Client: The target is an amino acid permease from an Actinomycetes bacterium, possibly just one domain of it: MFKSIHRHYLRVDRALEANLTAGMIRPRRNTVVVLVGNVHGGAVQALSYAKSLNPNYLVAVRLVEGDEEADEVQKLWLDAGFDIPLETVYSPYRELRRPLLEFLDRLDEQYENDNVTVIIPEFVVRHWWENILHNQSALRIKRWLLFRRGTMVTSVPYHID

The starting minibinder is: MDEEELESIILQAELLLAENTDDDDDDPLLHVTYYMDDDDDNVFIVQFHTSDGTTITVPVRLD

The predicted pose of the binder on its target:
Amino acid sequence: MFKSIHRHYLRVDRALEANLTAGMIRPRRNTVVVLVGNVHGGAVQALSYAKSLNPNYLVAVRLVEGDEEADEVQKLWLDAGFDIPLETVYSPYRELRRPLLEFLDRLDEQYENDNVTVIIPEFVVRHWWENILHNQSALRIKRWLLFRRGTMVTSVPYHID
Amino acid sequence: MDEEELESIILQAELLLAENTDDDDDDPLLHVTYYMDDDDDNVFIVQFHTSDGTTITVPVRLD
Repeated sequence: MFKSIHRHYLRVDRALEANLTAGMIRPRRNTVVVLVGNVHGGAVQALSYAKSLNPNYLVAVRLVEGDEEADEVQKLWLDAGFDIPLETVYSPYRELRRPLLEFLDRLDEQYENDNVTVIIPEFVVRHWWENILHNQSALRIKRWLLFRRGTMVTSVPYHID
Repeated sequence: MDEEELESIILQAELLLAENTDDDDDDPLLHVTYYMDDDDDNVFIVQFHTSDGTTITVPVRLD
């Protein structure tokens, strides 16, 4: 609580001013990419939110280290019955940044998009410090994507009881 | 150069999101969106989306 006090002042004051001037900005063409780390409850919540945005193109993306992992993940996706395409992106040995950014570049070339929203499902437990420790990859991904003009990143929390 | 400050802002926003997912909160946060301001590359926008459909937009400068 106390460590968010200074952030609270910043957020409240600016949010009130922004609400007075910010209209609803709805991009006419939107592409939604859901980053999938695990095929379970978090993916369902993130996919459900993604569909609610009524995107012009919706795709799930999983970074994999090779063909064996790609085949395994595609089988799990098919068995889960999701009606959204899953793209596996080759990401050898812990390299996340370049494959992800190259995928987004290819997507921009294939579709005339003004905006791309990347959705990251994030596991949330009752103890917030555990959430921070488990989401280091998500923080790096957000940092890389936020310097990309026209890209929005949305964190969608999920709980597993 | 300002990567650590951006990470701190992201962490605080997501902690606030996690803390406000309880049913006891009058305006629980459902998710948060981040993007670069269209007009100023040094400004990032953090949008909090609440269960009542309200969007709270917080511009943050990384200088």

Consultant: Every structure and every change in binding discussed here is computed by a model, not measured.

Client: What happens with Gln12→Asp + Phe44→Thr in the binder?

Consultant: Predicted affinity is lower, and the variant cannot be placed reliably on the target. Gln12, in the binder's helix, has no stable contact, while Phe44, on its second strand, rests against the target's Leu146. Losing that hydrophobic ring could matter, but so could the added charge. The starting design remains the baseline.

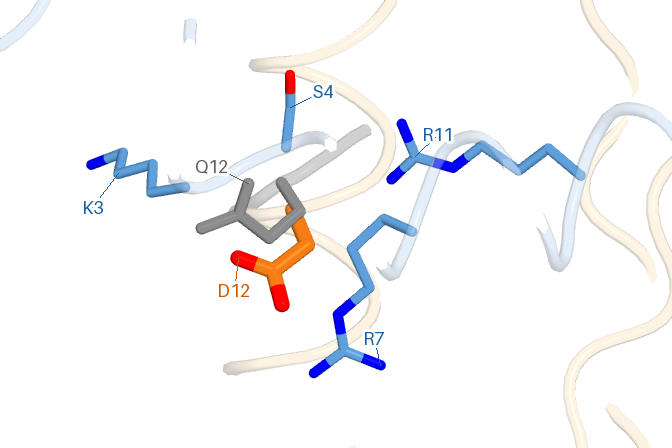
Gln12→Asp overlaid on the earlier pose near the target's Lys3, Ser4, Arg7 and Arg11, with the old side chain gray, the new one orange and target residues blue. The close-ups each come from a single predicted structure, whose polar contacts are dashed; only those that persist from model to model count as bonds in the text.

Client: And Gln12→Leu by itself?

Consultant: It scores above the baseline and takes its place. The pose shifts, but leucine, like glutamine, makes no lasting contact with the target, so the contacts don't explain the gain.

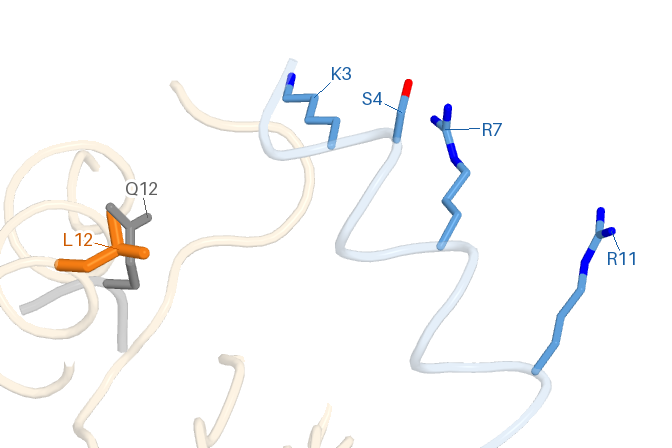
Gln12→Leu with the target's Lys3, Ser4, Arg7 and Arg11.

Client: How about Val32→Leu, on the binder's first strand?

Consultant: Predicted affinity is far lower, so valine stays. Both residues make a backbone hydrogen bond to the target's Ser155, and leucine also presses against that serine. The pose moves, and the binder's Phe44 loses contact with the target's Phe147. Valine, branched close to the backbone, generally favors strands and may fit this pairing better.

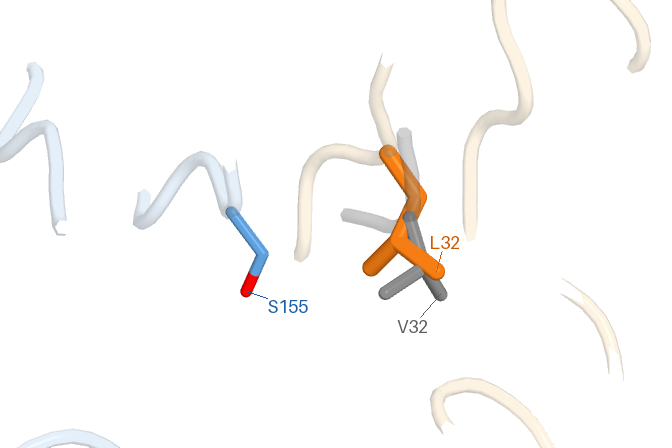
Val32→Leu beside the target's Ser155.

Client: What does Glu7→Asp + His31→Ala do?

Consultant: Predicted affinity is higher, and both replacements enter the baseline. In the helix, Asp7 keeps the salt bridge to the target's Arg143 and adds contact with Leu139. On the first strand, His31 lies against the target's Tyr49, Thr154 and Val156, whereas alanine touches only Tyr49.

The pose shifts and the binder's Leu30 reaches Tyr49, although binder Glu3 and Met36 leave the target's Phe147 and binder Ile10 leaves its Leu146. Shorter side chains may let the binder settle better, but neither replacement can be credited alone.

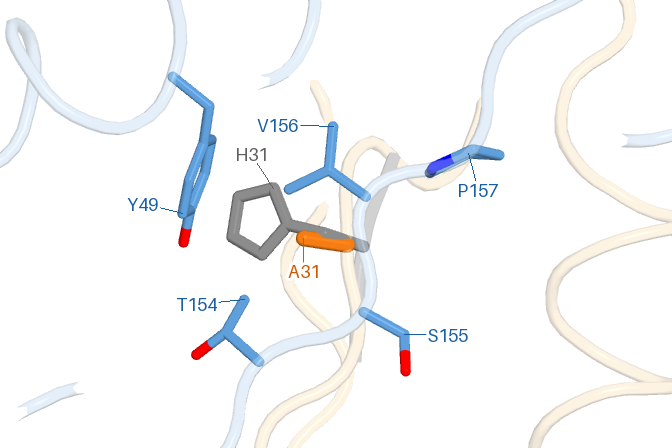
His31→Ala with the target's Tyr49, Thr154, Ser155, Val156 and Pro157.

Client: Where does Glu19→Arg + Pro59→Arg come out?

Consultant: It scores about level with the baseline, which stands. In the helix, Glu19 only grazes the target's Trp128, while arginine lies against it. Position 59, on the third strand, makes no lasting contact either way. Arginine often pairs well with aromatic rings, but no net benefit appears here.

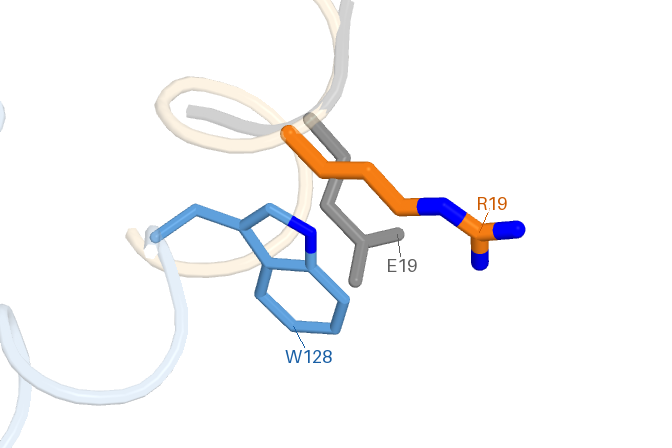
Glu19→Arg beside the target's Trp128.

Client: And Thr55→Ile, on the binder's third strand?

Consultant: Predicted affinity is essentially unchanged, so threonine stays. It has no stable contact, and isoleucine merely brushes the target's Arg14. Binder His49 gains a hydrogen bond to the target's Tyr49, while binder Leu6 loses the target's Leu146. Position 55 seems peripheral.

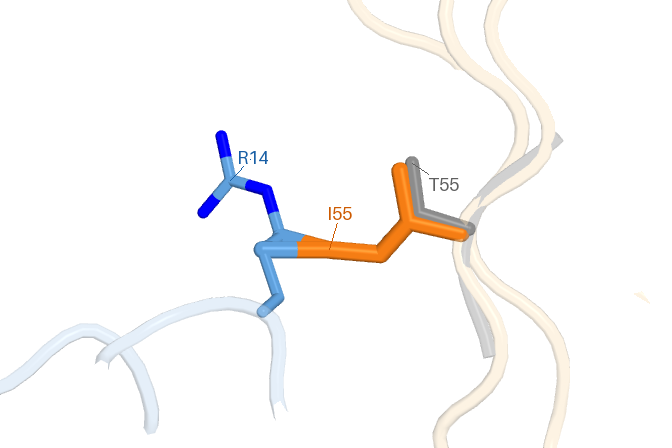
Thr55→Ile near the target's Arg14, with the old binder overlaid on the new pose.

Client: What about Ala31→Leu?

Consultant: That scores far below the baseline, and alanine is kept. Leucine reaches beyond the target's Tyr49 to Thr154 and Val156, as histidine does in the starting design. Meanwhile, binder Leu30, Leu6 and Asp7 lose the target's Tyr49, Leu146 and Leu139, respectively. The bulk probably disturbs how both strand and helix sit.

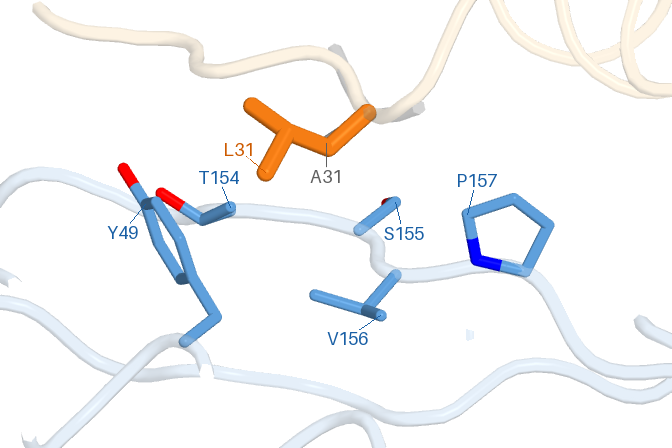
Ala31→Leu with the target's Tyr49 and Thr154 through Pro157, the old binder overlaid on the new pose.

Client: How does Pro59→Arg fare alone?

Consultant: There is no appreciable change in predicted affinity, and the baseline holds. Neither side chain engages the target steadily. A few contacts change elsewhere, but this third-strand position appears to matter little.

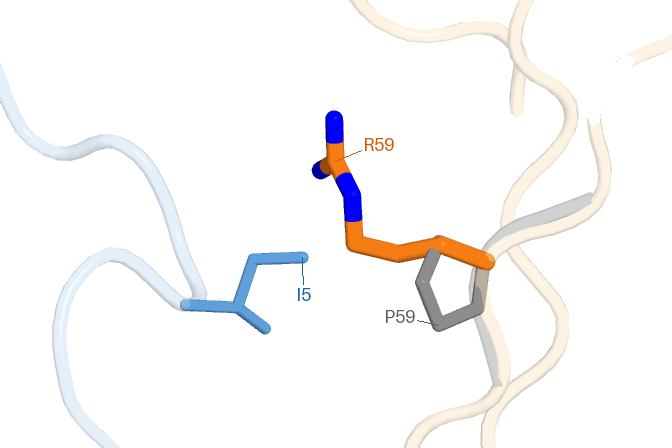
Pro59→Arg near the target's Ile5, with the old binder overlaid on the new pose.

Client: And Thr21→Val, at the end of the binder's helix?

Consultant: The two score about the same, so threonine remains. It touches the target's Pro157 and hydrogen-bonds to His159. Valine, similar in shape but lacking the hydroxyl, keeps only the proline contact, suggesting that the hydrogen bond is dispensable.

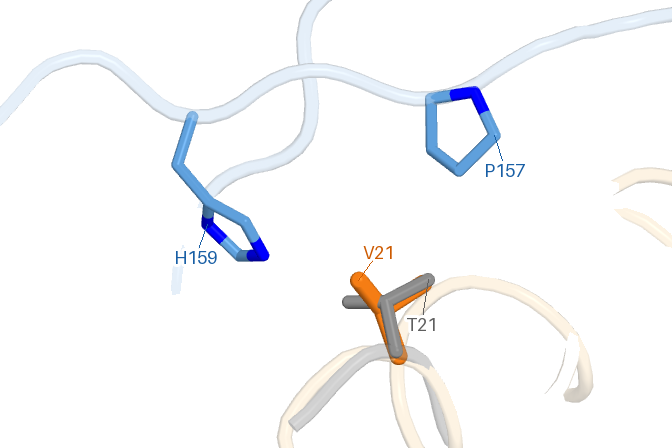
Thr21→Val with the target's Pro157 and His159, the old binder overlaid on the new pose.

Client: What comes of Glu14→Val, in the middle of the helix?

Consultant: Predicted affinity is much lower, and glutamate stays. Although close to the like charge of the target's Glu122, it forms a salt bridge with Lys142 and a hydrogen bond with Ser155. Valine can make neither, and in a shifted pose it meets the target's Trp128, Trp129 and Leu133. Binder Leu17 also leaves the target's Pro157. The glutamate's polar bonds likely hold the helix in position.

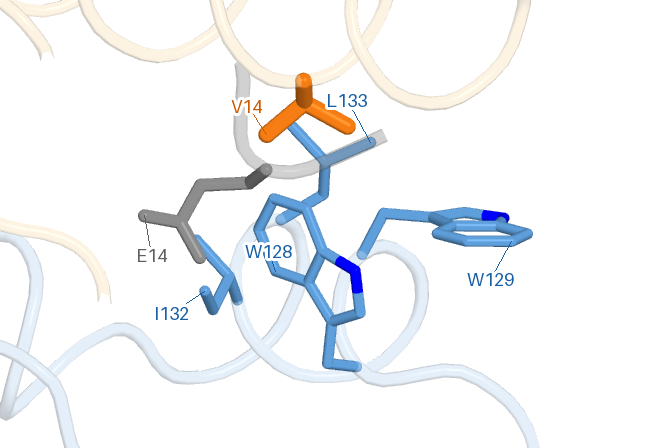
Glu14→Val with the target's Trp128, Trp129, Ile132 and Leu133, the old binder overlaid on the new pose.

Client: How about Leu17→Phe + Pro59→Arg?

Consultant: This variant scores below the baseline and is dropped. Leu17, in the helix, nestles against the target's Ser155 and Pro157, but phenylalanine finds no stable partner. Arg59 just skims the target's Tyr9. The pose shifts, breaking the hydrogen bond from binder Glu14 to target Ser155. Since Pro59→Arg alone is neutral, the ring is the likely cause, perhaps being too bulky for leucine's place.

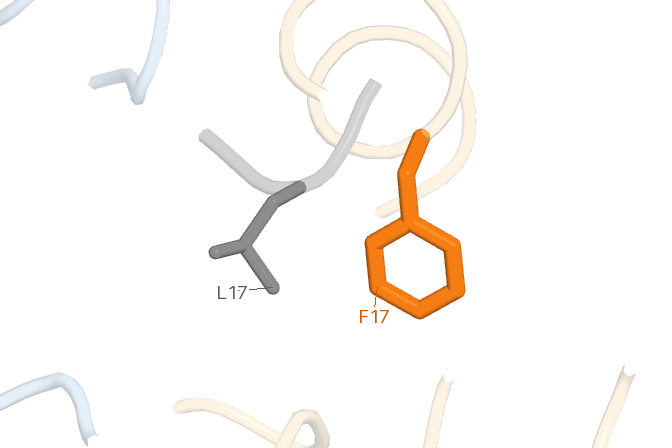
Leu17→Phe, with the old binder overlaid on the new pose and no target residue close enough to draw.

Client: And Val58→Ile?

Consultant: Predicted affinity stays about where it is, and the baseline is retained. Neither residue at this third-strand position has a lasting target contact, so the extra carbon seems to have nothing to add.

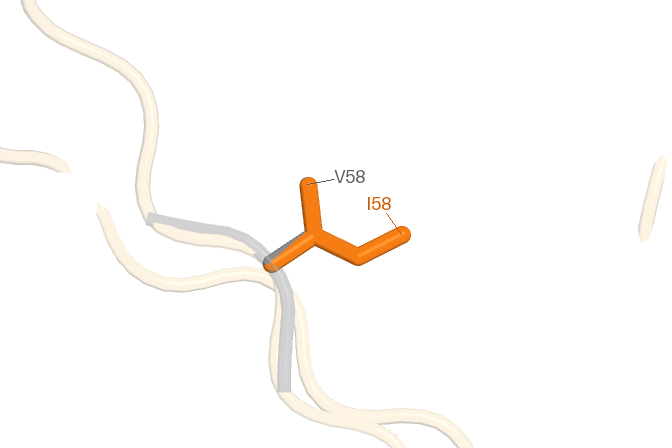
Val58→Ile, with the old binder overlaid on the new pose and no target residue near enough to show.

Client: What happens with Thr55→Ile + Ile56→Glu?

Consultant: Predicted affinity is lower, so neither is adopted. Both original residues lack stable target contacts. Ile55 grazes the target's Arg14, and Glu56 grazes its Leu10 and Arg14. Thr55→Ile is neutral alone, which points to the glutamate. These faint contacts don't explain the loss, though a charge replacing a hydrophobic strand residue might unsettle the binder's fold.

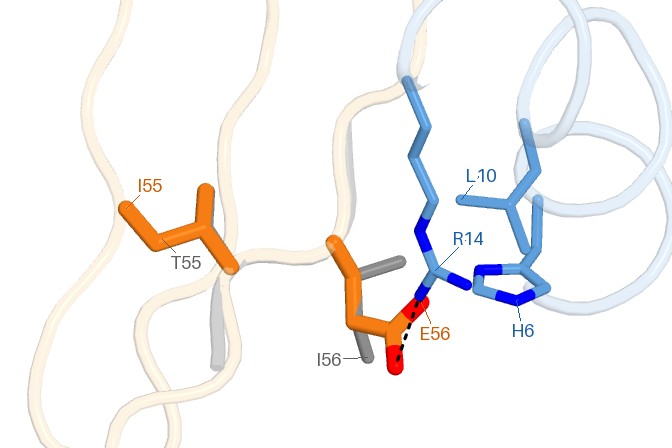
Thr55→Ile + Ile56→Glu with the target's His6, Leu10 and Arg14, the old binder overlaid on the new pose.

Client: And Ile10→Val + Leu30→Tyr?

Consultant: The pair scores below the baseline and is set aside. In the helix, Ile10 spans the target's Leu139 and Lys142, while the shorter valine reaches only Leu139. On the first strand, tyrosine touches the target's Tyr49 just as leucine does. Reduced helix packing is a plausible cause, but the two effects can't be separated.

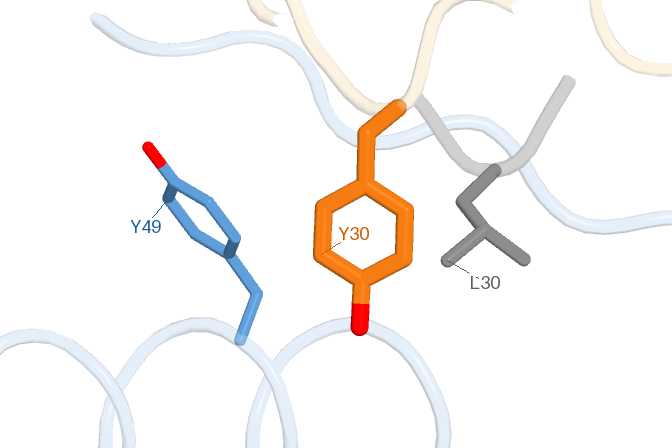
Leu30→Tyr beside the target's Tyr49.

Client: What does Asp22→Ile + Val32→Leu give?

Consultant: Lower predicted affinity, leaving the baseline as it is. Asp22, in a loop, has no stable contact, whereas isoleucine lies against the target's Val124, Val125 and Arg126. Leu32 keeps the backbone bond to the target's Ser155, but its neighbors Leu30 and Thr33 lose the target's Tyr49 and Met152. Given its result alone, Leu32 is the likelier culprit.

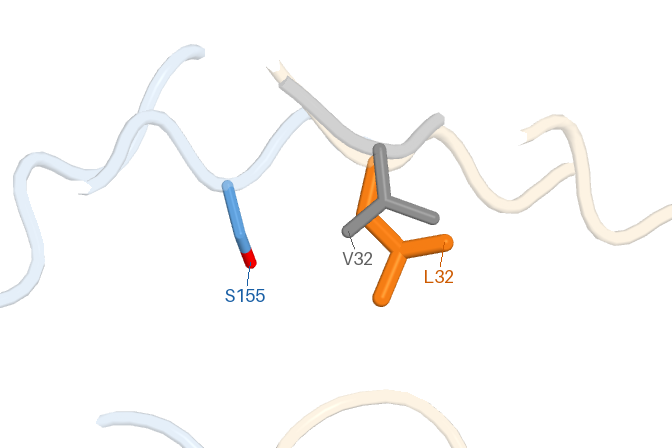
Val32→Leu next to the target's Ser155.

Client: How does Ala31→Val compare?

Consultant: It scores below the baseline, so alanine stays. Valine adds the target's Thr154 and Val156 to the Tyr49 contact, while binder Leu30 loses that tyrosine and binder Thr33 loses the target's Met152. The penalty is smaller than with leucine, consistent with limited room here.

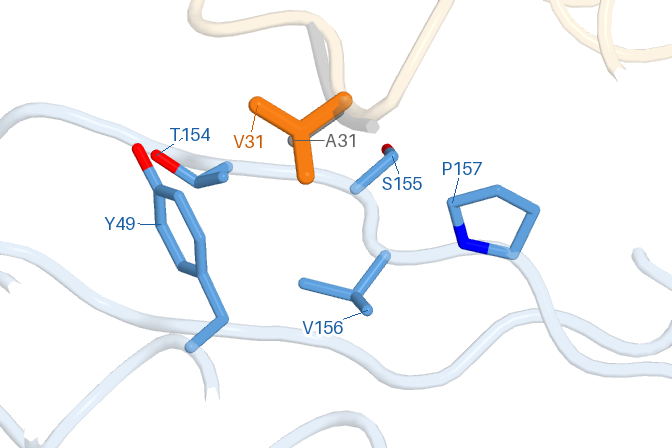
Ala31→Val with the target's Tyr49, Thr154, Ser155, Val156 and Pro157.

Client: And Thr21→Val + Pro59→Arg?

Consultant: Predicted affinity is about the same, as with each alone, and neither is kept. Val21 touches the target's Pro157 and His159 without threonine's hydrogen bond, and position 59 still has no steady partner.

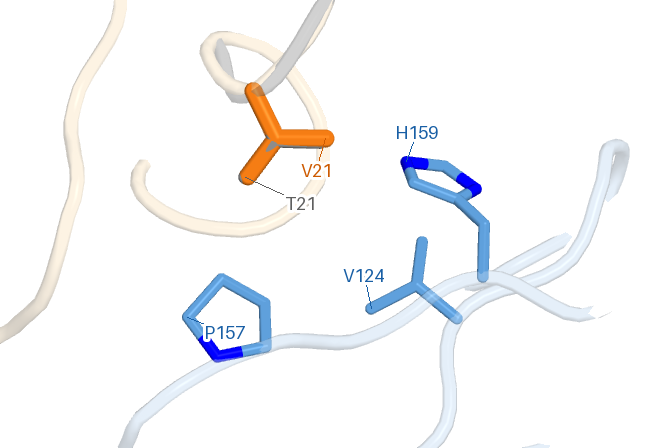
Thr21→Val with the target's Val124, Pro157 and His159.

Client: What about Glu14→Lys + Val32→Ile?

Consultant: That scores far below the baseline and is not carried forward. Lys14 loses glutamate's bonds to the target's Lys142 and Ser155, lying against Trp128 and Trp129 in a shifted pose. Ile32 keeps its backbone bond and also touches Trp128, while binder Asp7 loses its packing against the target's Leu139 and Arg143. The resemblance to Glu14→Val suggests the missing glutamate is to blame, perhaps with repulsion from Lys142, though Ile32 may contribute.

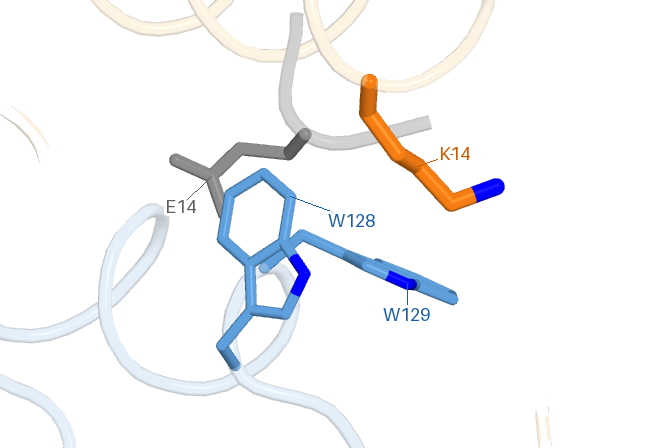
Glu14→Lys with the target's Trp128 and Trp129, the old binder overlaid on the new pose.

Client: Which design is best overall?

Consultant: The one carrying Glu7→Asp + Gln12→Leu + His31→Ala. Its predicted affinity is far higher than the starting design's, and its interface is modelled with confidence. Its sequence is: MDEEELDSIILLAELLLAENTDDDDDDPLLAVTYYMDDDDDNVFIVQFHTSDGTTITVPVRLD

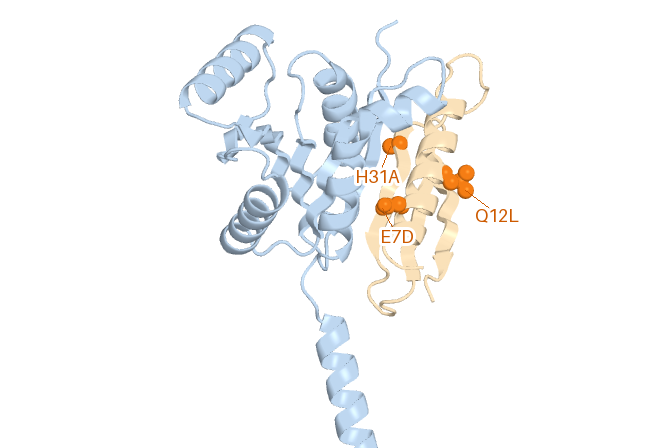
The final complex, with the target pale blue, the binder pale orange and side chains that differ from the start as orange spheres.

Client: What does this target want from a binder?

Consultant: The predictions favor a strand and a helix working together. The binder's Val32 and Tyr34 pair through their backbones with the target's Ser155 and Val153, and binder Thr33 hydrogen-bonds to its Thr154. That strand does best with tiny alanine at 31 and valine at 32, alongside Leu30 on the target's Tyr49.

In the helix, the clearest preference is for glutamate at 14, bonding to the target's Lys142 and Ser155. Leucine seems to suit 17, against the target's Pro157, and is also favored at 12 for reasons the contacts don't reveal. Binder Leu6, Ile10, Leu11, Tyr34 and Phe44 cover the largely hydrophobic patch around the target's Leu139, Leu146 and Phe147, while binder Asp7 and Asp41 form salt bridges with its Arg143 and Arg149. Those roles are not tested individually.

Binder positions 21, 55, 58 and 59 tolerate the replacements tried, without predicted gain. The predictions argue against losing Glu14, enlarging 31 or placing leucine at 32, and probably against phenylalanine at 17 or glutamate at 56. Extra hydrophobic contact tends to score poorly here when it displaces contacts already in place.